# Fitting a nanobody to the hydrophobic face of a cupin

A hydrophobic patch on a β-sheet poses an awkward chemical problem. Its nonpolar side chains offer surface to bury but little direction, so a binder must match their shape while accommodating the polar groups around them. Here the patch belonged to a cupin domain-containing protein from Actinomycetes, and the binder was a nanobody.

The target sequence: MQELHPIGNKVLFENELVRVWQVDLDSREELPLHQHEVPYLVMHQTDGHLGVADADGSRARDVAADTFEWHAVGELHALTNLGDARYRNLLIELRTLRSNP

The starting nanobody: DVQLQESGGGSVQAGGSLTLSCTASGLTSDIYVNGWYRQAPGKERELIATIIIFDVTLYKDSVQGRFIITRDNTGDNTKSTVTLQMNRLKPEDTAVYYCNTYDISTQKATWGQGTRVTVSS

Modelled complex:
Amino acid sequence: MQELHPIGNKVLFENELVRVWQVDLDSREELPLHQHEVPYLVMHQTDGHLGVADADGSRARDVAADTFEWHAVGELHALTNLGDARYRNLLIELRTLRSNP
Amino acid sequence: DVQLQESGGGSVQAGGSLTLSCTASGLTSDIYVNGWYRQAPGKERELIATIIIFDVTLYKDSVQGRFIITRDNTGDNTKSTVTLQMNRLKPEDTAVYYCNTYDISTQKATWGQGTRVTVSS
């Protein structure tokens, strides 16, 4: 059985429509294998050098503080802070998908 | 401390429109989640619309397509105005409407005192 873990470190806010998580990884820390069951938005709070591992393998990517990205439902991966500095983001789950113009 | 002032409620015939406004002052953080809730007589308070970072909006099914939440954070990080435009109102929209501001970093919620909306058939 493949064990799934939370999609972030701590829930900061939740209502019926959204759940906001803090992702907070020290150098070399991992957010272990998790699955995103709803679409979500990530706002990077710091620069980051991140490792993403999924069924297709592992890859590294760089992200910049104060940028954001939208992600579709269904991603199954683990996230690692490959950098030397602490990485943080806010992860916002959209629990009821509705049009966002 | 955050303070909220709600306005815009009142009475309207079915099919009409109303705009609710919620002005927040005393904001000290950068990231807030805002919501509009309503409580109809004899029912529990329900969340109907929320607006989060980058003005991403989500709605309950019962108001989707009829209500529009917006937020104006005009560069002054101490004040914000959240608006709920309510269109094609139905008698079942009759309720007391509350705005809510939640500070992500302090995890503190502030609630407005409520504004009554009455929709007559």

Residues are numbered sequentially along each chain, without an antibody scheme. At the outset, the binder's CDR2 loop covered target Leu17, Val18, Met43 and Ile92, while CDR1 and CDR3 met at target Phe13. A script chose each round's replacements and applied them to the best design so far, the incumbent. All structures were predicted by computer, and all outcomes came from scoring their interfaces, with nothing measured.

## Round 1: Phe54Pro and Tyr59Trp

Phe54Pro with Tyr59Trp was superior by the score and became the incumbent. Proline gave up phenylalanine's packing against target Met43 and Phe68, and tryptophan only grazed target Leu17. Binder Thr50, however, gained a hydrogen bond to target Asn15 and contact with Val18, so the benefit may have come from a resettled CDR2.

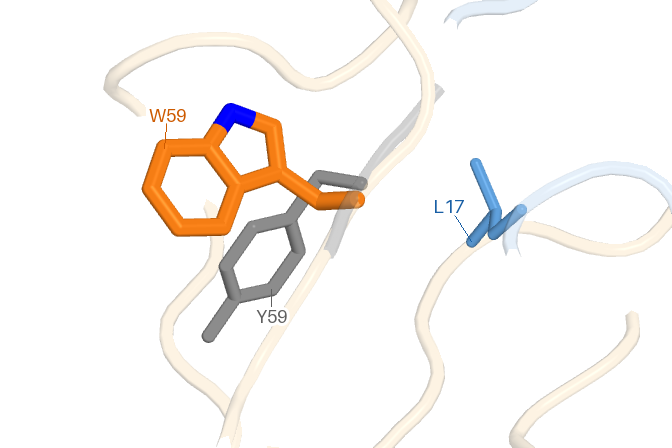
Tyr59Trp beside target Leu17, with the old side chain gray, the new one orange and target residues blue. In every panel, a dashed line is a polar contact in that particular model; a bond that most other predictions lack is treated as absent in the text.

## Round 2: Ile31Val and Leu58Trp

Ile31Val and Leu58Trp were expected to reduce affinity and were dropped. Binder Ile31 had rested on target Leu90, and binder Leu58 on target Leu17 and Leu94. The variant could not be placed reliably, so crowding by tryptophan remained a guess.

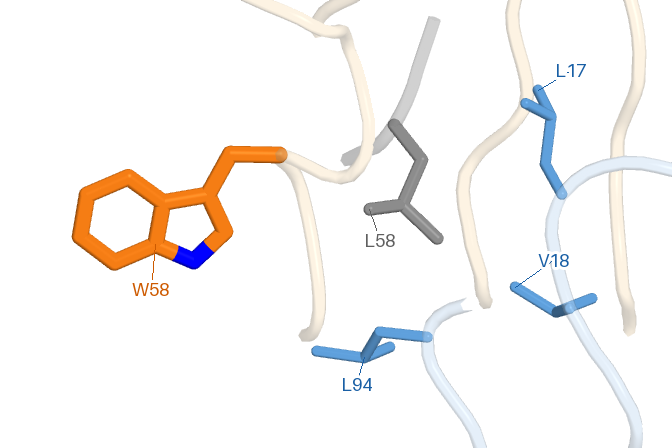
Leu58Trp, overlaid on the earlier pose, near target Leu17, Val18 and Leu94.

## Round 3: Tyr32Arg and Pro54Phe

Tyr32Arg with Pro54Phe left the score essentially unchanged, and the incumbent stayed. Neither side chain at binder position 32 held a steady contact, while the restored phenylalanine again met target Met43 and Phe68. That packing apparently added little, unless the arginine offset it.

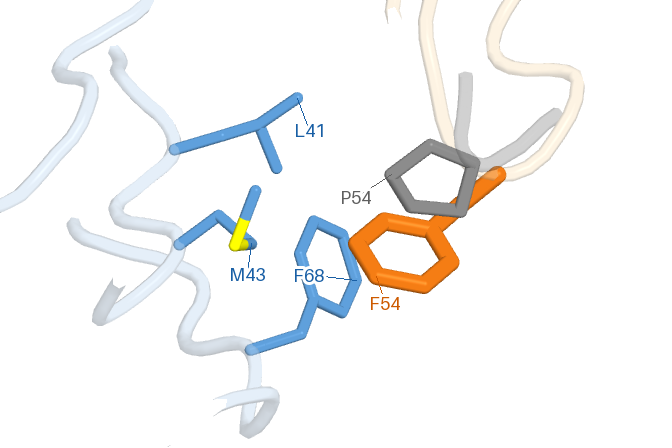
Pro54Phe with target Leu41, Met43 and Phe68.

## Round 4: Tyr102Pro and Ile104Tyr

Tyr102Pro and Ile104Tyr proved far inferior by the score. Binder Tyr102 had lain against target Phe13 and hydrogen-bonded to the Leu12 backbone, while binder Ile104 covered target Leu12 and Val20. No trustworthy complex emerged. Proline removes the aromatic ring and restricts the backbone, which might have disrupted CDR3.

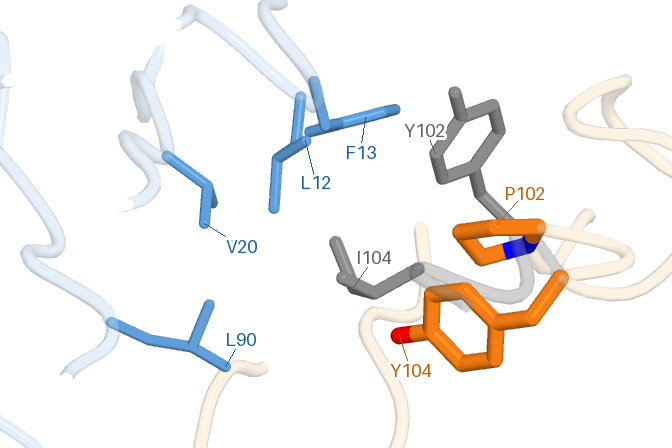
Tyr102Pro and Ile104Tyr, overlaid on the earlier pose, near target Leu12, Phe13, Val20 and Leu90.

## Round 5: Leu58Trp and Tyr102Trp

Predicted affinity fell with Leu58Trp and Tyr102Trp. The original side chains had fitted against target Leu17 and Leu94, and against target Leu12 and Phe13, respectively. Either indole may have been too bulky, but the binding geometry was too uncertain to tell.

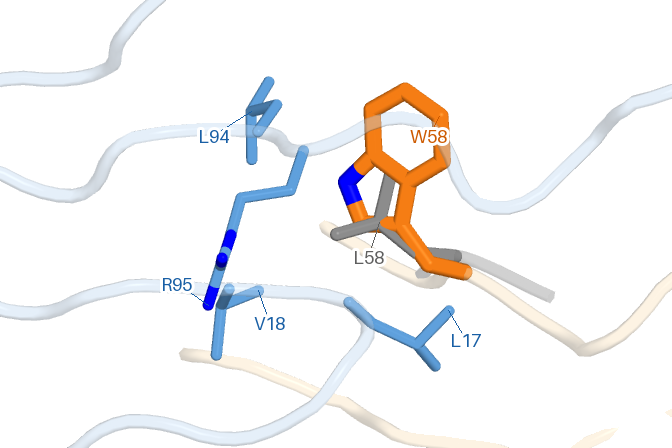
Leu58Trp with target Leu17, Val18, Leu94 and Arg95.

## Round 6: Thr50Ile and Gln107Tyr

Thr50Ile plus Gln107Tyr was expected to reduce affinity sharply. Binder Gln107 had only brushed the target, whereas Thr50 had hydrogen-bonded to target Asn15 beside Leu17 and Val18. Isoleucine is larger and lacks the hydroxyl, a plausible cost, though there was no dependable model to inspect.

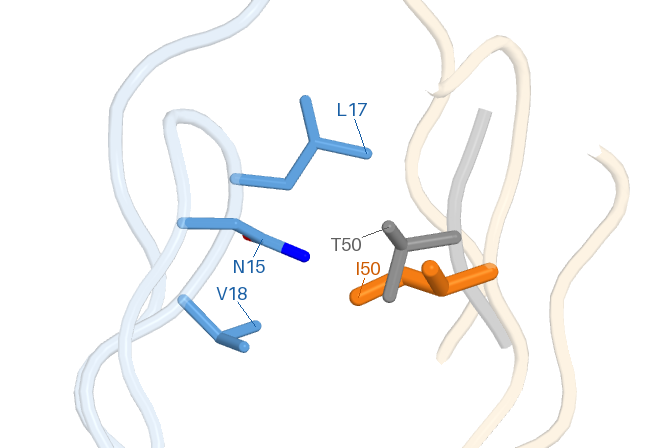
Thr50Ile with target Asn15, Leu17 and Val18.

## Round 7: Ile31Tyr and Thr50Leu

By the score, Ile31Tyr with Thr50Leu was greatly inferior. Tyrosine enlarged the residue that had touched target Leu90, and leucine removed the hydroxyl that had met target Asn15. The complex was again uncertain, but a second steep loss suggested that binder position 50 was sensitive.

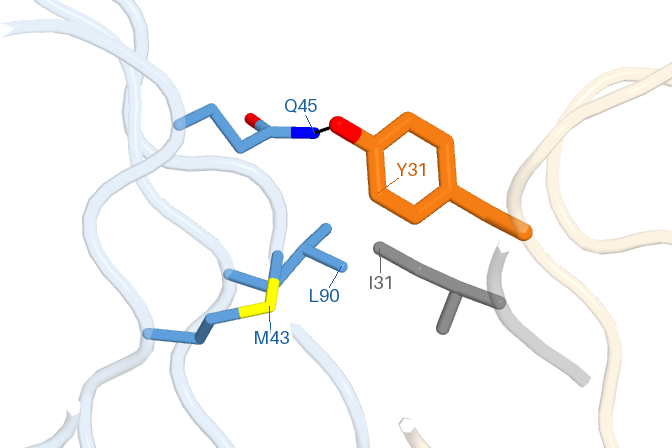
Ile31Tyr with target Met43, Gln45 and Leu90.

## Round 8: Asn100Gln and Tyr102Phe

Asn100Gln and Tyr102Phe were expected to enhance affinity, and this design displaced the incumbent from round 1. Phenylalanine stayed against target Phe13 without tyrosine's hydrogen bond to the Leu12 backbone, and the longer glutamine just reached the same target ring. That hydrogen bond seemed dispensable, although neither replacement could be credited alone.

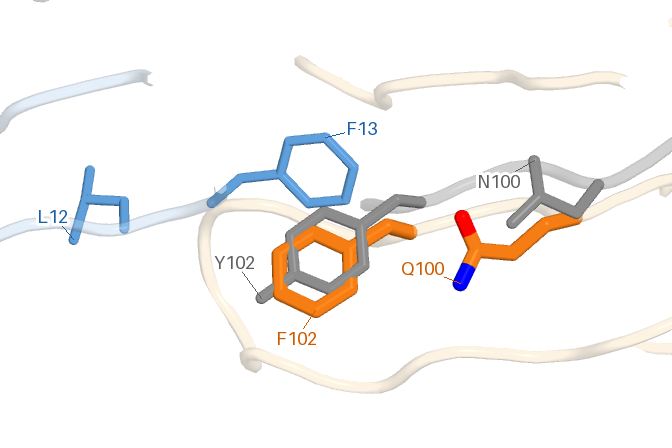
Asn100Gln and Tyr102Phe with target Leu12 and Phe13.

## Round 9: Ile31Ser and Ile52Leu

Ile31Ser with Ile52Leu scored as inferior to the new incumbent. Serine lost isoleucine's contacts with target Met43 and Leu90, and binder Ile104 left target Val20. Leucine kept target Ile92 and added Val18, but the nonpolar contact lost elsewhere may have mattered more.

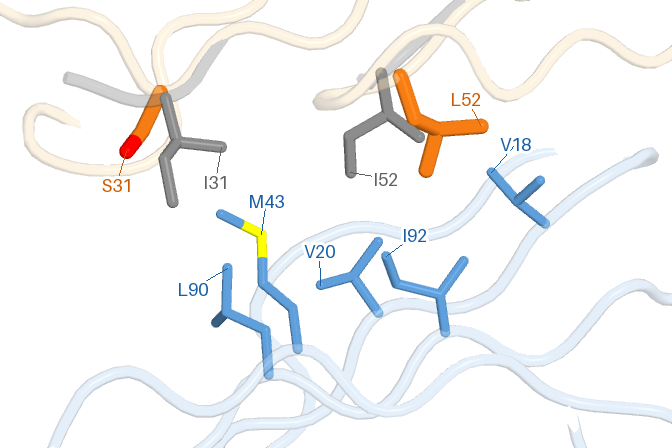
Ile31Ser and Ile52Leu with target Val18, Val20, Met43, Leu90 and Ile92.

## Round 10: Val33Met and Leu58Tyr

A large drop in expected affinity followed Val33Met and Leu58Tyr. Binder Val33 had abutted target Phe13, and binder Leu58 had touched target Leu17 and Leu94. Both side chains grew, perhaps beyond the available room, though no convincing arrangement was found.

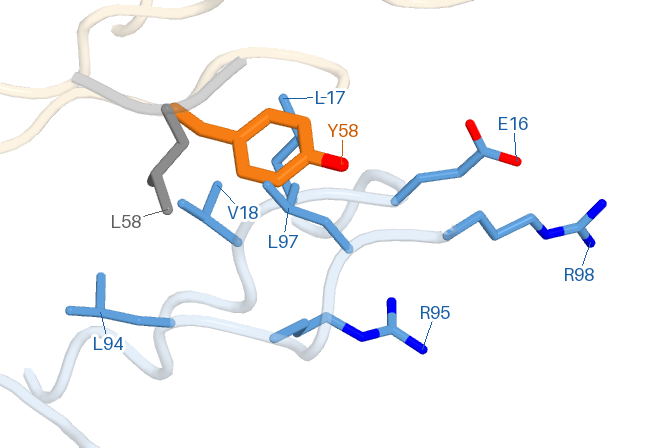
Leu58Tyr, overlaid on the earlier pose, near target Leu17, Val18, Leu94 and Leu97.

## Round 11: Leu58Lys and Phe102Tyr

Leu58Lys and Phe102Tyr were inferior by the score. Lysine preserved contact with target Leu17 and Leu94 and added a hydrogen bond to the Arg95 backbone, while tyrosine remained on target Phe13. These contacts did not explain the loss, although stripping water from a charge near leucines can be costly.

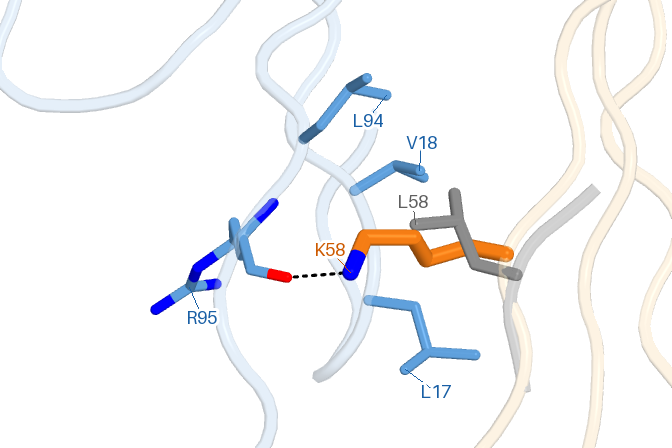
Leu58Lys with target Leu17, Val18, Leu94 and Arg95.

## Round 12: Val33Tyr and Phe102Leu

Val33Tyr with Phe102Leu was expected to reduce affinity greatly. Both original residues had pressed on target Phe13. Enlarging one and shrinking the other possibly spoiled the fit around that ring, but the variant's placement was unresolved.

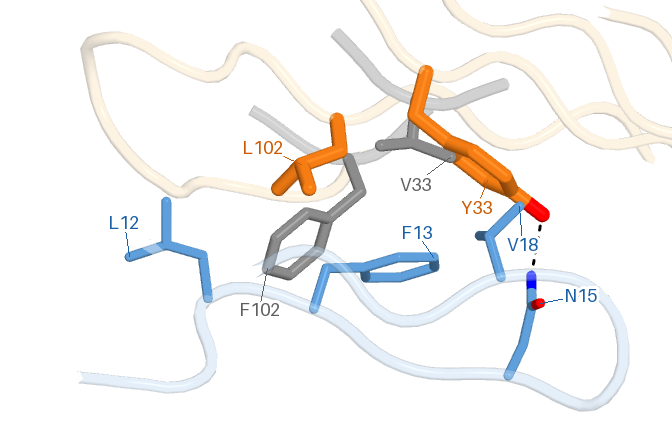
Val33Tyr and Phe102Leu with target Leu12, Phe13, Asn15 and Val18.

## Round 13: Leu58Phe and Phe102Tyr

Leu58Phe and Phe102Tyr gave an inferior score. The new phenylalanine added target Val18 and Ile92 to leucine's contacts, tyrosine hydrogen-bonded to the target Leu12 backbone, and binder Ile53 reached target Met43. Against those gains, binder Ile104 lost target Val20. The contacts offered no clear explanation, and having more did not make a better design.

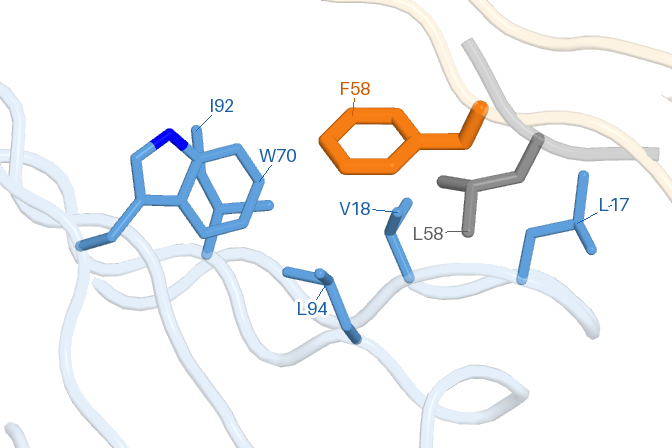
Leu58Phe with target Leu17, Val18, Trp70, Ile92 and Leu94.

## Round 14: Thr50Tyr, Leu58Phe and Ile104Leu

Together, Thr50Tyr, Leu58Phe and Ile104Leu were far inferior by the score. Binder Thr50 and Leu58 had shared target Leu17, and binder Ile104 had covered target Leu12 and Val20. With no reliable structure, the cause was open, but the result fitted a shortage of space at binder position 50.

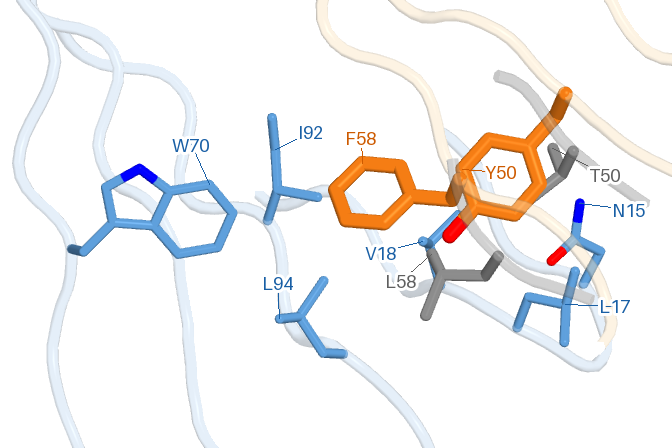
Thr50Tyr and Leu58Phe with target Asn15, Leu17, Val18 and Leu94.

## Round 15: Trp59Val and Phe102Leu

Expected affinity fell steeply with Trp59Val and Phe102Leu. Binder Trp59 had merely skimmed target Leu17, whereas binder Phe102 had leaned on target Phe13. The new geometry was doubtful, but the echo of round 12 hinted that leucine was a poor substitute for the aromatic ring.

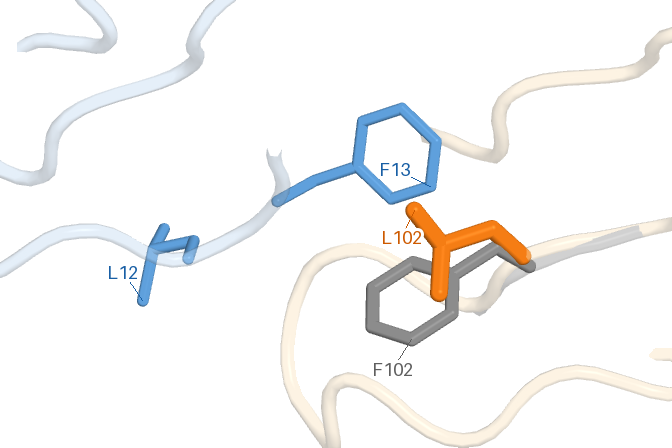
Phe102Leu, overlaid on the earlier pose, near target Leu12 and Phe13.

## Round 16: Leu58Ala and Ile104Thr

Leu58Ala with Ile104Thr was expected to reduce affinity. Alanine retained target Leu17 but lost Leu94, and threonine lost target Val20 and scarcely reached Leu12. Binder Gln107 also lost a hydrogen bond to the target Leu12 backbone. A salt bridge from binder Asp61 to target Arg98, and contact between binder Phe102 and target Leu12, apparently could not compensate.

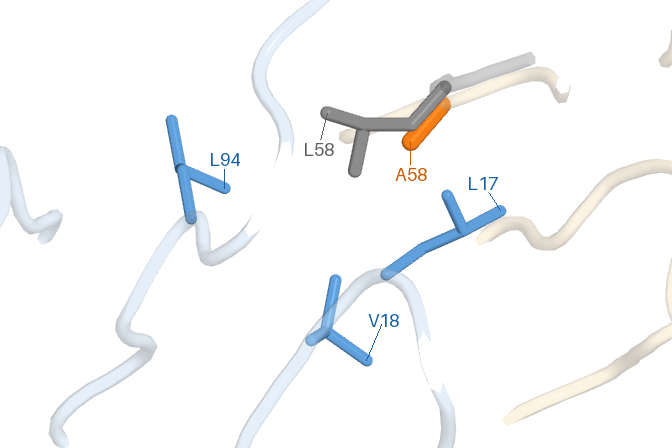
Leu58Ala with target Leu17, Val18 and Leu94.

## Round 17: Ile31Leu, Ile53Pro and Gln107Glu

Ile31Leu, Ile53Pro and Gln107Glu were superior by the score to the round 8 incumbent and were carried forward. Glutamate stayed against target Leu12, exchanging a hydrogen bond to its backbone for a salt bridge with target Lys10. Proline reached target Phe68, where isoleucine had made no lasting contact, and leucine kept target Met43 but lost Leu90. Binder Phe102 gained target Leu12 as binder Ile104 left target Val20. Charge pairing plausibly helped, but was not tested alone.

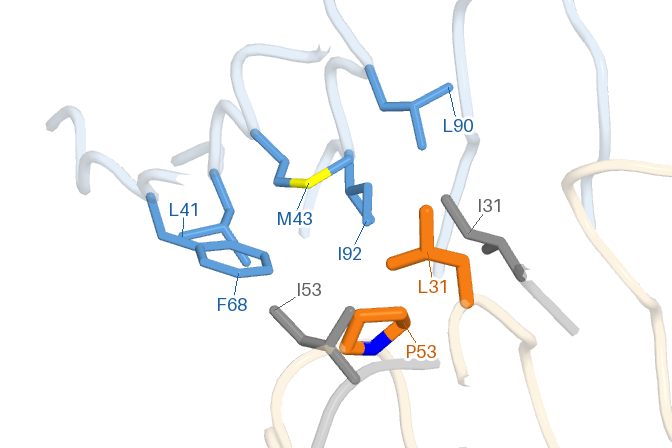
Ile31Leu and Ile53Pro with target Leu41, Met43, Phe68, Leu90 and Ile92.

## Round 18: Ile52Val and Ser105Leu

Ile52Val and Ser105Leu were expected to enhance affinity, and both were kept. Valine held the same target residues, Val18 and Ile92, while leucine lightly touched target Gln45 from a previously unengaged position. Binder Val56 gained target Leu41, perhaps because the smaller side chain at 52 let CDR2 settle closer.

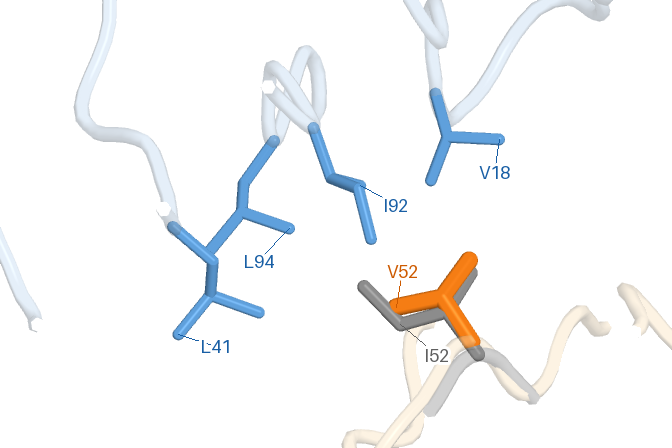
Ile52Val with target Val18, Leu41, Ile92 and Leu94.

## Round 19: Tyr32Thr and Ala109Asn

Tyr32Thr with Ala109Asn earned a superior score and became the incumbent. Binder position 32 still lacked a stable contact, and asparagine made only a glancing new one with target Phe13. The effect was possibly indirect, since binder Leu58 gained target Val18 and Leu97, and binder Gln100 settled against target Phe13.

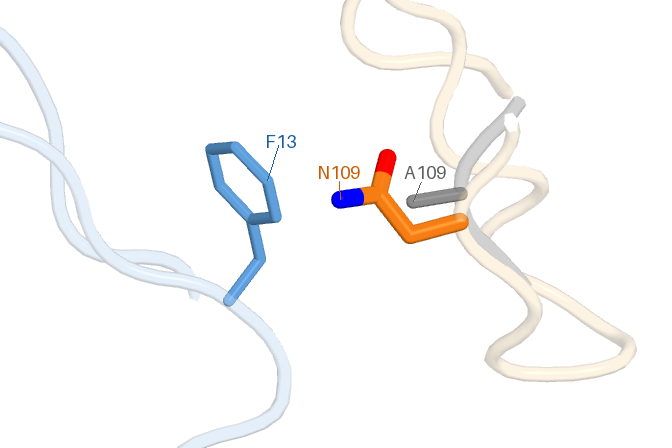
Ala109Asn with target Phe13.

## The accumulated replacements

The round 19 design was the best overall, far superior to the start by the score, and its interface was predicted with confidence. It carried Ile31Leu, Tyr32Thr, Ile52Val, Ile53Pro, Phe54Pro, Tyr59Trp, Asn100Gln, Tyr102Phe, Ser105Leu, Gln107Glu and Ala109Asn.

The final sequence: DVQLQESGGGSVQAGGSLTLSCTASGLTSDLTVNGWYRQAPGKERELIATIVPPDVTLWKDSVQGRFIITRDNTGDNTKSTVTLQMNRLKPEDTAVYYCQTFDILTEKNTWGQGTRVTVSS

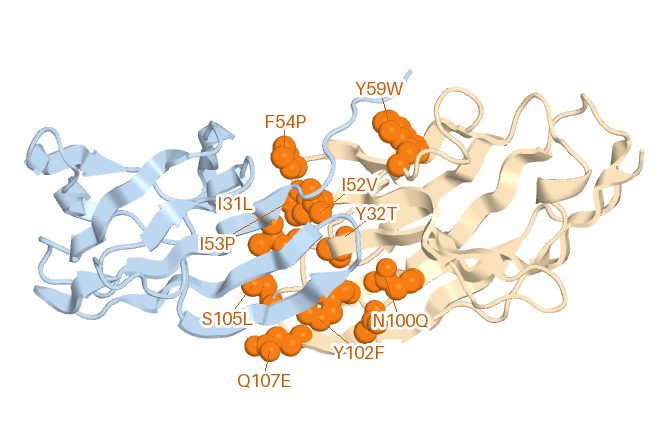
The final complex, with the target pale blue, the binder pale orange and side chains changed from the start as orange spheres.

## What this target wants from a binder

The predictions favored moderately sized nonpolar side chains across the patch. Binder Leu31 lay on target Met43, Val52 on target Val18 and Ile92, Pro54 on target Phe68, Val56 on target Leu41 and Trp70, Leu58 on target Leu17 and Leu94, and Ile104 on target Leu90. Target Phe13 was best served by phenylalanine at binder position 102, flanked by Val33 and Gln100.

At the polar margin, the favored design used a small hydroxyl-bearing residue, binder Thr50, against target Asn15. It also paired binder Glu107 with target Lys10, and binder Lys60 with target Glu16.

Because replacements always came in groups, preferences at single positions remained inferences. Within that limit, the predictions favored avoiding larger residues at binder positions 33 and 50, leucine or proline at 102, small polar residues at 31 and 104, and aromatic, charged or very short substitutes for Leu58.